Mutating a nanobody against HypA

The target is the bacterial hydrogenase maturation nickel metallochaperone HypA: MHESAMMKNLVRQIDDVATREGAKSVVSISVWLGALSHFTPEHFVEHFREDAKGSLAEGAEVKFEVSNDTQDPKAQDAVLVAVEVSED

The starting nanobody, numbered sequentially rather than by an antibody scheme: QVQLQESGGGLVQAGGSLRLSCAASGSRLIVFPMTWYRQAPGKQREWVATMIGGYSISYASSVEGRFTLSRDNAKNTVYLQMNSLKPEDTAVYYCNLSLFGEDYWGQGTQVTVSS

Backbone model:
């Protein structure tokens, strides 16, 4: 539930940025997963692919860094750290 | 390969302002992490400010309130606006992009603040 809202906001953010920059598609996104985020890479991709349908982010590769530090201030977050685009 | 180029350094009186630029080339990244460091003569390199993602920005306590990061994605450039400059801000300023084990540095730009 909280994870679904976070994913929708993340996809909207990606789509908005890519649109403003005139991109034709998003090639990849890079995500840092906090140790307490409730996402594994596989679960993140499943939610991302569903929510990205119909957006410029559809079909984007998702790259991960997974933290094991439960004391990190962002441990409960999934943080978007990079977006790579194409203008084909 | 990503290449970084800093610019905008120079000599300024205390209380003055400068805007540093870090332009990234060789990549189609429109959102990417960017960190500023500085190094004064005879001192260790000091973290100044970091931008991660579209809106995650943090500053060292010594510059918070005086320095502001911003980004121009069309130019693939991050800016460091430095206001209310002090002599202790004198240093070579470096930009750095570190992404999943890849680490890119510019050559640095000199900032000198006279009293």
């Amino acid at each position: 539930m909280h994870e679904s809202a976070m994913m929708k906001n993340l996809v909207r953010q990606i789509d908005d940025v890519a649109t403003r920059e005139g991109a034709k598609s998003v090639v990849s996104i890079s995500v840092w997963l906090g140790a307490l985020s409730h996402f594994t890479p596989e679960h993140f991709v499943e939610h991302f692919r569903e929510d990205a349908k119909g957006s410029l982010a559809e079909g984007a590769e998702v790259k991960f860094e997974v933290s094991n530090d439960t004391q990190d201030p962002k441990a409960q977050d999934a943080v978007l750290v990079a977006v790579e685009v194409s203008e084909d | 390969q990503v290449q970084l180029q800093e610019s905008g350094g120079g000599l300024v009186q205390a209380g003055g302002s400068l805007r540093l630029s870090c332009a990234a080339s060789g990549s189609r990244l429109i959102v990417f992490p960017m960190t500023w460091y500085r190094q004064a003569p005879g001192k260790q390199r000091e973290w100044v400010a970091t931008m991660i993602g579209g809106y995650s920005i943090s500053y060292a306590s010594s510059v918070e309130g005086r320095f502001t990061l911003s980004r121009d994605n069309a130019k693939n450039t991050v800016y460091l606006q430095m206001n209310s400059l002090k002599p202790e801000d004198t240093a070579v300023y470096y930009c750095n992009l570190s992404l999943f084990g890849e680490d890119y540095w510019g050559q640095g730009t000199q900032v000198t603040v006279s009293s």

All structures here are models, and every effect on binding is predicted from them rather than measured.

The first step mutates I to H at position 30, in CDR1 of the starting nanobody, our initial reference. I30 rests against the target's V17, E21, V83 and V85, and its backbone hydrogen-bonds to V83. Binding drops, per the model, and no reliable pose emerges. A polar ring probably suits this valine-rich patch poorly, and I30 stays.

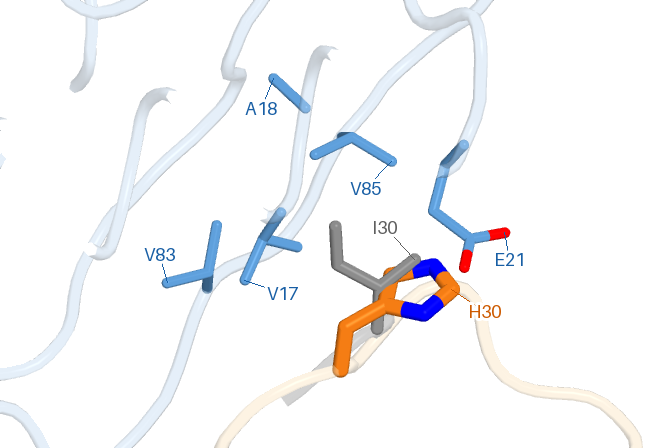
I to H at position 30 near target V17, E21, V83 and V85, with the old side chain gray, the new one orange and target residues blue. The close-ups each come from a single predicted structure, whose polar contacts are dashed; a bond that most other predictions lack is treated as absent in the text.

Next is F to T at position 100, in CDR3, where the ring lies across the target's S30, K63, F64 and E65. Predicted binding is maintained. Threonine only grazes the last three, suggesting that the ring's packing contributes little. The reference is unchanged.

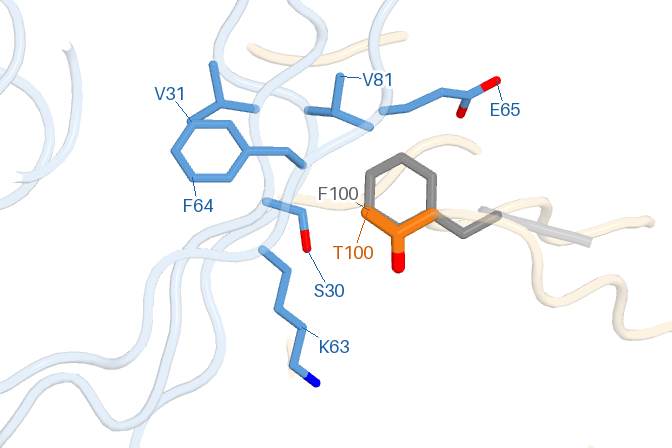
F to T at position 100, beside target S30, K63, F64 and E65.

L to P at position 29, a CDR1 residue touching the target's E84, comes together with F to N at position 100. The variant is predicted to bind worse, and cannot be placed with confidence. Proline may distort the backbone next to I30, but the two effects are not separable, and neither mutation is kept.

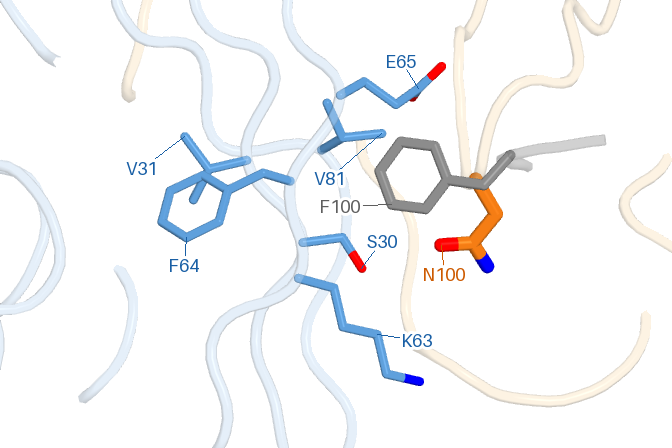
F to N at position 100, beside target S30, K63, F64 and E65.

Another pair follows: L to W at position 29, beside the target's E84, and Y to F at position 55, in CDR2 against its Q13. The combination is predicted to be binding-neutral. W29 still meets E84, while F55 keeps Q13 and adds L80. The extra bulk and the lost hydroxyl appear to net out to nothing, so the reference stands.

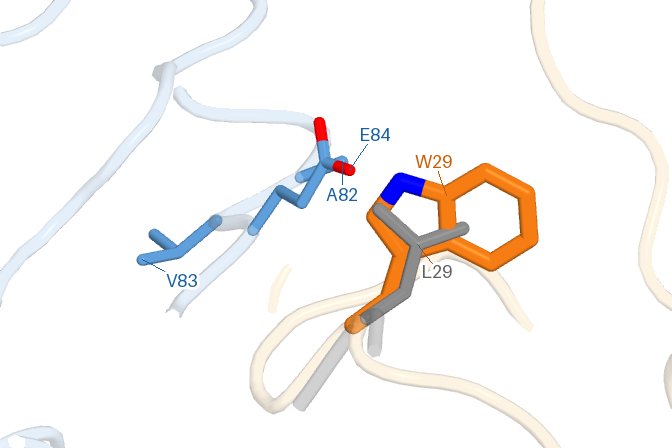
L to W at position 29, with target A82, V83 and E84.

Now we have F to P at position 32 and E to K at position 102. F32, in CDR1, brushes the target's V81 and A82, and E102, in CDR3, has no lasting contact. Modelled binding falls, with no trustworthy pose. A constrained CDR1 backbone or the charge reversal could be responsible, and both mutations are set aside.

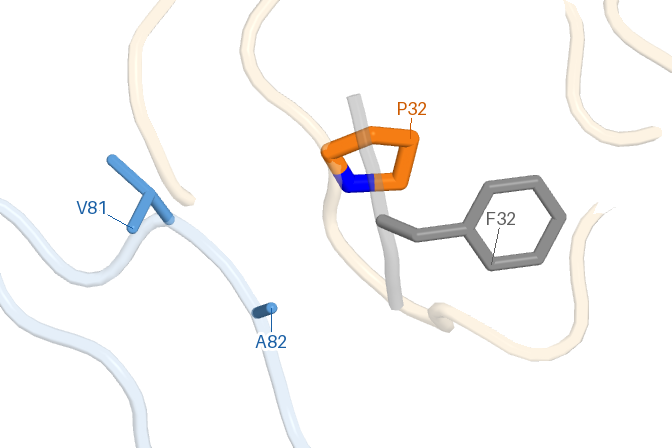
F to P at position 32, near target V81 and A82.

F to V at position 100 again replaces the ring spanning the target's S30 and K63 to E65. Binding is expected to be maintained. Valine touches F64 and E65, and a small side chain once more seems sufficient, though no reason to change the reference.

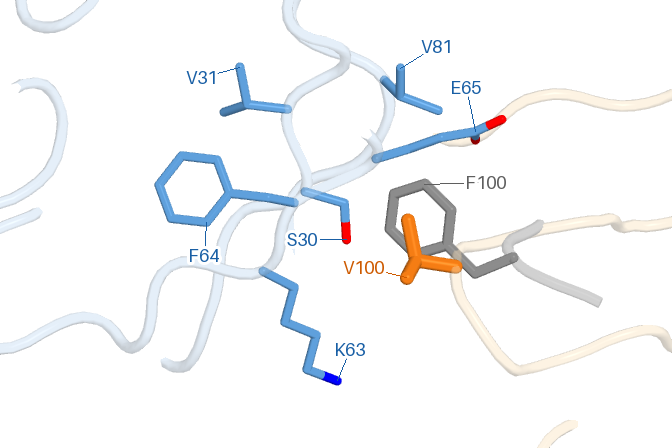
F to V at position 100, beside target S30, K63, F64 and E65.

P to S at position 33 alters a CDR1 residue that sits on the target's V81. This variant is predicted to bind better. Serine itself hardly touches V81, but the loop resettles: F32 gains the target's V17 and L80, and L29 gains A82, while I30 and V31 give up some contact around A82 and V83, including V31's backbone hydrogen bond. Releasing the proline's constraint plausibly lets F32 seat more deeply. This becomes the reference.

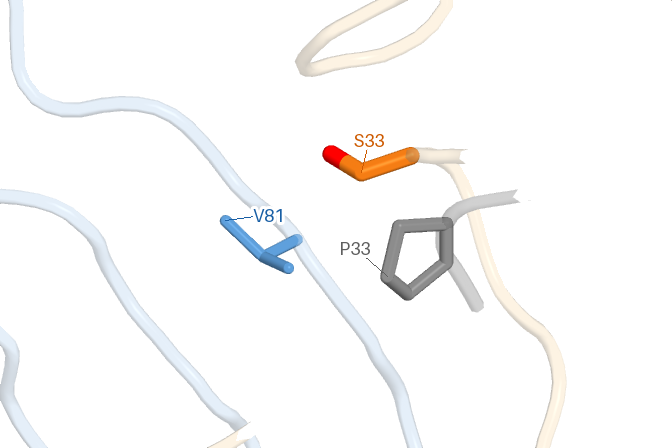
P to S at position 33, next to target V81.

Then comes F to I at position 32, whose ring now contacts the target's V17, L80 and V81, with a backbone hydrogen bond to V81. The mutation is predicted to disfavor binding. Isoleucine retains all of this and adds A82 and V83, and S33 gains hydrogen bonds, although R28 loses its bond to the target's E21 backbone. The contacts offer no clear explanation; perhaps a flat ring fills the site better. F32 stays.

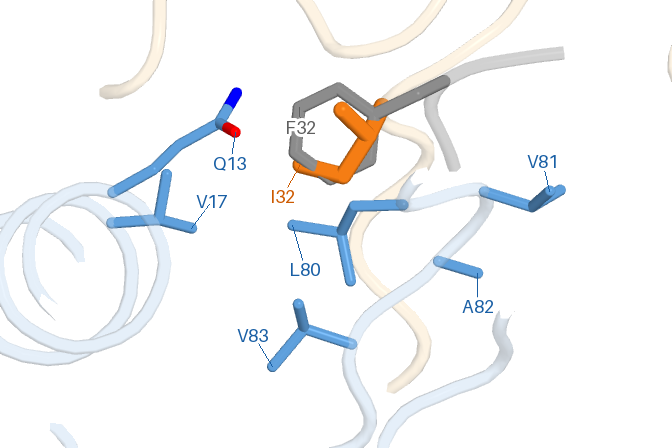
F to I at position 32, among target Q13, V17, L80, V81, A82 and V83.

With S to I at position 33, where serine only skims the target's V81, binding drops in the model. Isoleucine does pack against V81, but so did proline, and both fare worse than serine. A small, polar residue seems to suit this spot, and serine remains.

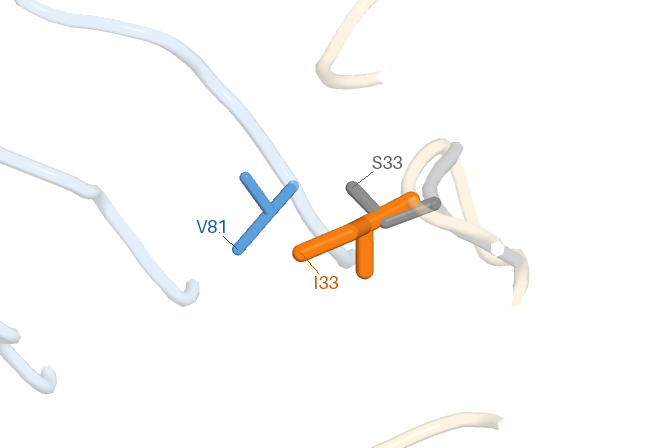
S to I at position 33, next to target V81.

R to K at position 28 is paired with S to G at position 56. R28, in CDR1, forms a salt bridge with the target's E87, hydrogen-bonds to the backbones of E21 and V85, and leans on V85; S56, in CDR2, touches K74. Computed binding is reduced. Lysine holds only V85, glycine lets go of K74, and neighboring contacts shift. Either mutation could account for the result, and neither is kept.

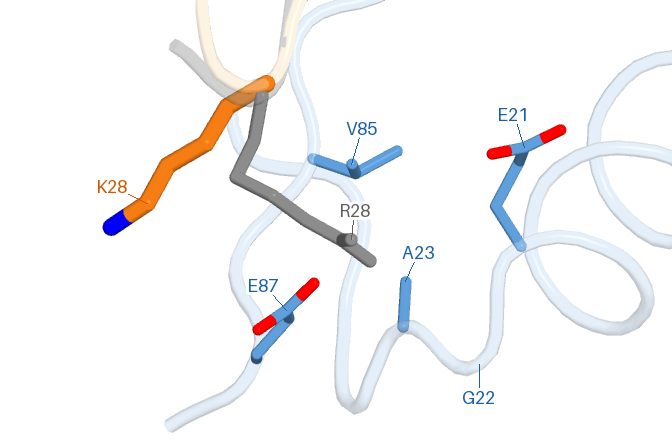
R to K at position 28, with target E21, V85 and E87.

L to P at position 99 changes a CDR3 residue lying on the target's A82. The variant is expected to bind worse. Proline makes only glancing contact with S30, V81 and A82, and R28 loses the target's E21. Small gains at S33, I52 and F100 apparently cannot offset the lost packing or a stiffer loop, so L99 stays.

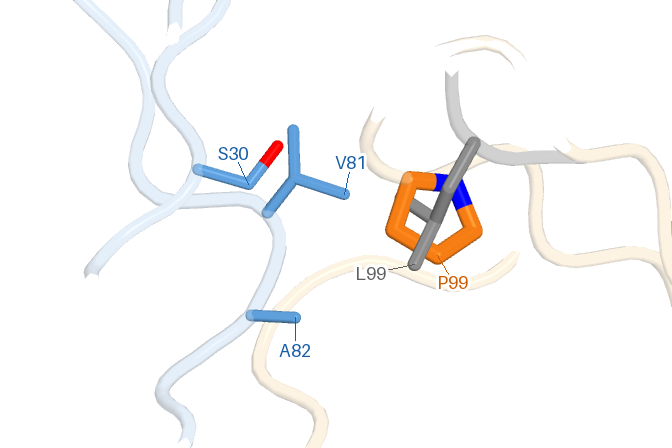
L to P at position 99, near target S30, V81 and A82.

L to F at position 29 replaces a leucine that now reaches both A82 and E84 on the target. The prediction is that this disfavors binding. Phenylalanine keeps only E84, though I52 picks up the target's V79. Losing A82 may be the cost; tryptophan was tolerated in a pair when the reference lacked that contact anyway. Leucine is retained.

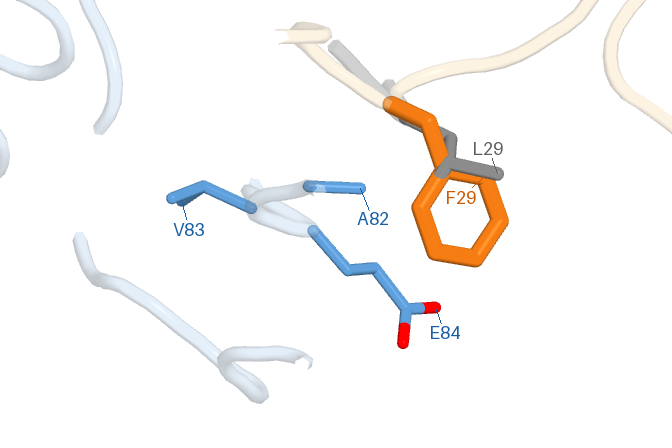
L to F at position 29, with target A82, V83 and E84.

F to V at position 100 returns in the S33 background, where the ring touches the target's S30, K63 and F64. Predicted binding holds steady. Valine again settles on F64 and E65, reinforcing the impression that the ring is dispensable. The reference does not move.

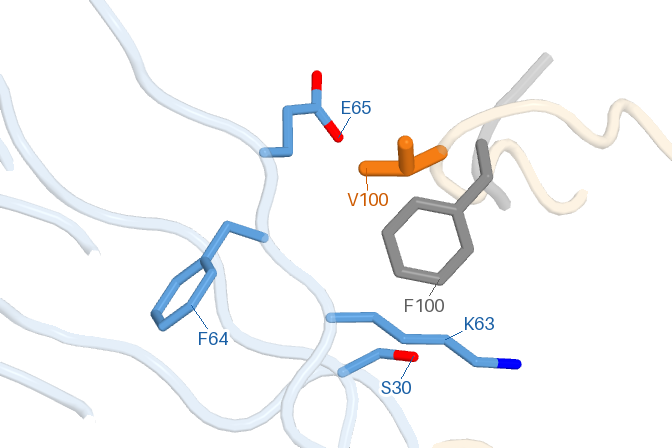
F to V at position 100, beside target S30, K63, F64 and E65.

R to H at position 28, the residue engaging the target's E21, V85 and E87, is combined with L to P at position 99, over its A82. Binding is expected to weaken. Histidine keeps only V85, and proline just brushes S30 and E65. The proline was unfavorable alone, so little can be concluded about histidine. Both are discarded.

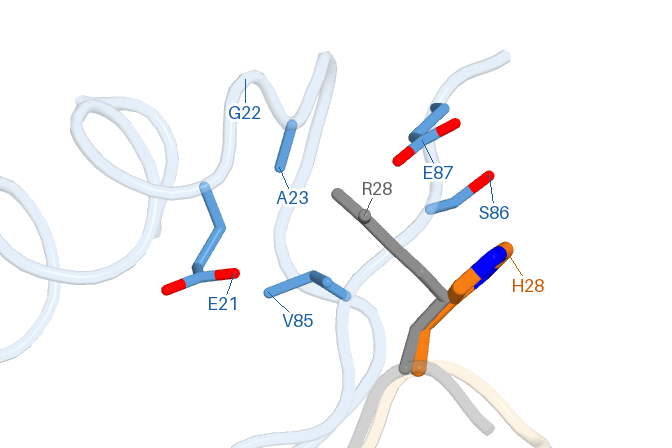
R to H at position 28, with target E21, V85 and E87.

I to F at position 52 changes a CDR2 residue that contacts the target's K74. The variant is predicted to bind better. The ring keeps K74 and extends to the target's W32, V79 and V81, covering hydrophobic surface that the shorter isoleucine largely missed. That likely outweighs the loss of R28's hydrogen bond to the target's E21, and F52 joins the reference.

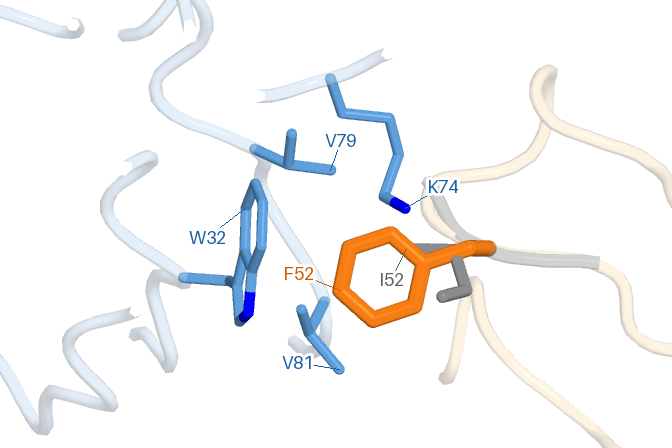
I to F at position 52, among target W32, K74, V79 and V81.

S to R at position 98, a CDR3 residue with no persistent target contact, is computed to be binding-neutral. Arginine finds no partner either, which is presumably why nothing changes. The reference keeps serine.

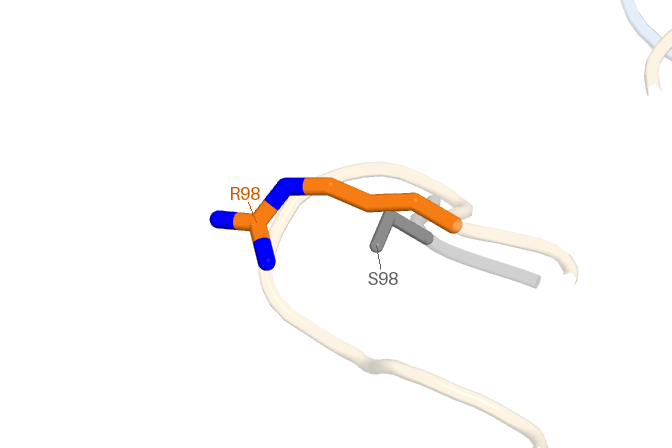
S to R at position 98, with no target residue close enough to be drawn.

F to I at position 32 is repeated in the F52 background, the ring lying against the target's V17, L80, V81 and A82. Modelled binding drops. Isoleucine has the same partners and S33 gains hydrogen bonds, but F52 loses the target's V81, and Y55 loses D77 and V79. Two backgrounds now suggest that the ring's shape matters, and it stays.

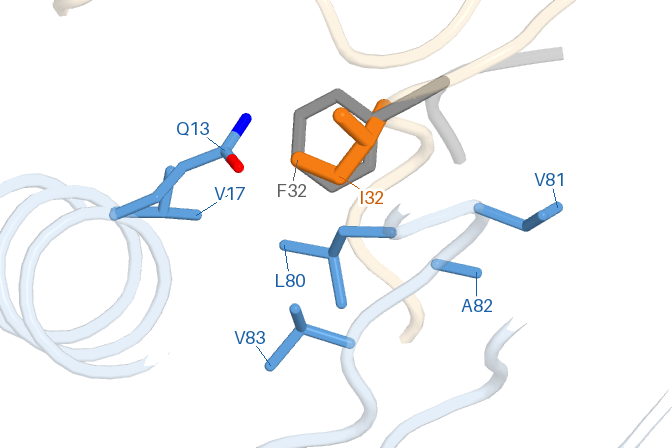
F to I at position 32, among target Q13, V17, L80, V81, A82 and V83.

S to R at position 98 is now combined with F to N at position 100. S98 is out of contact, while F100 covers the target's S30, K63, F64 and E65. Predicted binding is enhanced. R98 forms a salt bridge with E65, and N100 hydrogen-bonds to S30 and rests on K63, although Y55 and S56 lose some contacts. Since arginine alone did nothing, removing the ring may open its route to E65; asparagine was never tested alone. Both enter the reference.

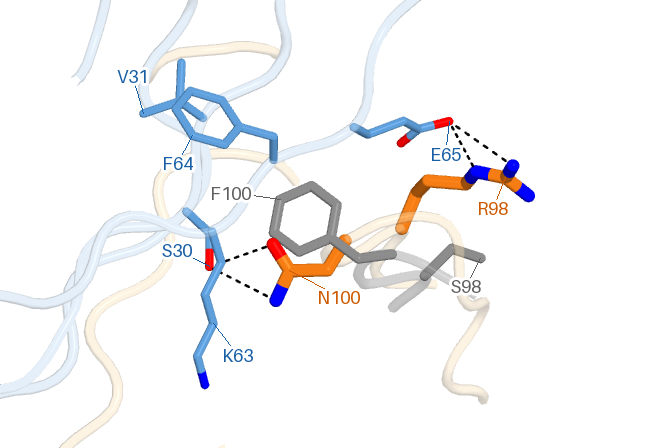
S to R at position 98 and F to N at position 100, with target S30, K63, F64 and E65.

R to G at position 28 comes with Y to N at position 55. R28 makes salt bridges with the target's E21 and E87 and also holds V85, whereas Y55 only grazes K74, D77 and V79. The variant is expected to bind better. Glycine keeps just the backbone hydrogen bond to V85, and N55 has no stable contact. Nearby, I30 regains the target's V83, F32 reaches Q13 and S33 bonds to the L80 backbone, while L29 loses A82 and E84 and F32 loses its packing on V81. CDR1 may settle more comfortably, but neither mutation can be credited alone. Both are kept.

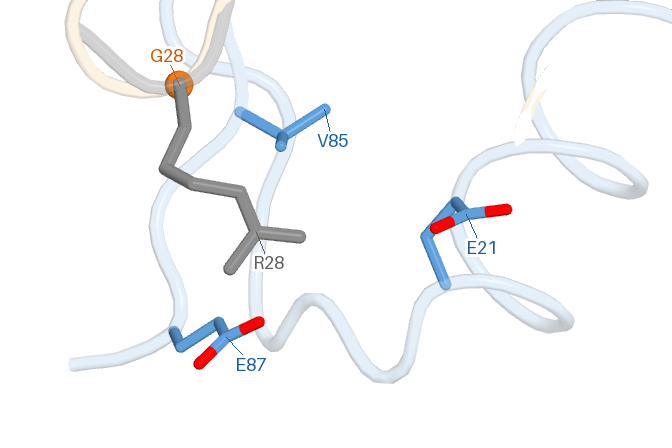
R to G at position 28, with target E21, V85 and E87.

That design is the best overall, with a confidently modelled interface and predicted binding far better than at the start. It carries G28, S33, F52, N55, R98 and N100: QVQLQESGGGLVQAGGSLRLSCAASGSGLIVFSMTWYRQAPGKQREWVATMFGGNSISYASSVEGRFTLSRDNAKNTVYLQMNSLKPEDTAVYYCNLRLNGEDYWGQGTQVTVSS

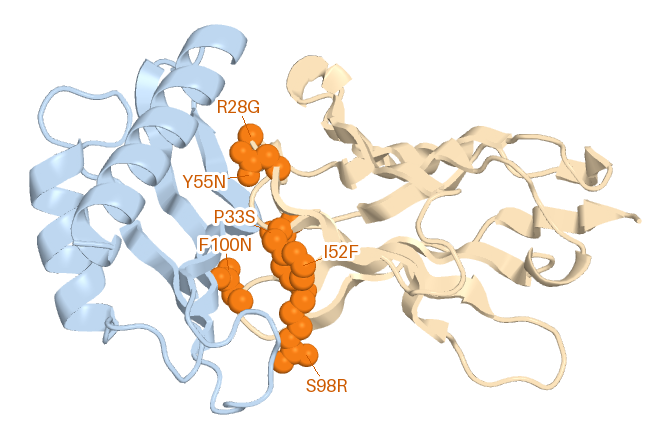
The final complex, with the target pale blue, the nanobody pale orange and side chains that differ from the start as orange spheres.

The predictions favor a binder that lays CDR1 along the target's strand from L80 to V85, with backbone hydrogen bonds from positions 28, 30, 32 and 33. Between that strand and the helix bearing V17, they favor hydrophobic side chains: isoleucine at binder position 30 and phenylalanine at 32, followed by a small serine at 33. An aromatic ring at 52 suits the target's K74 and V79, and the more polar region around its S30 and E65 favors arginine at 98 together with asparagine at 100. The salt bridges from position 28 and the tyrosine at 55 appear dispensable, at least when removed together. The predictions argue against histidine at 30, isoleucine at 32 or 33, phenylalanine at 29, and proline at 33 or 99; prolines at 29 and 32 are also suspect, though seen only in pairs.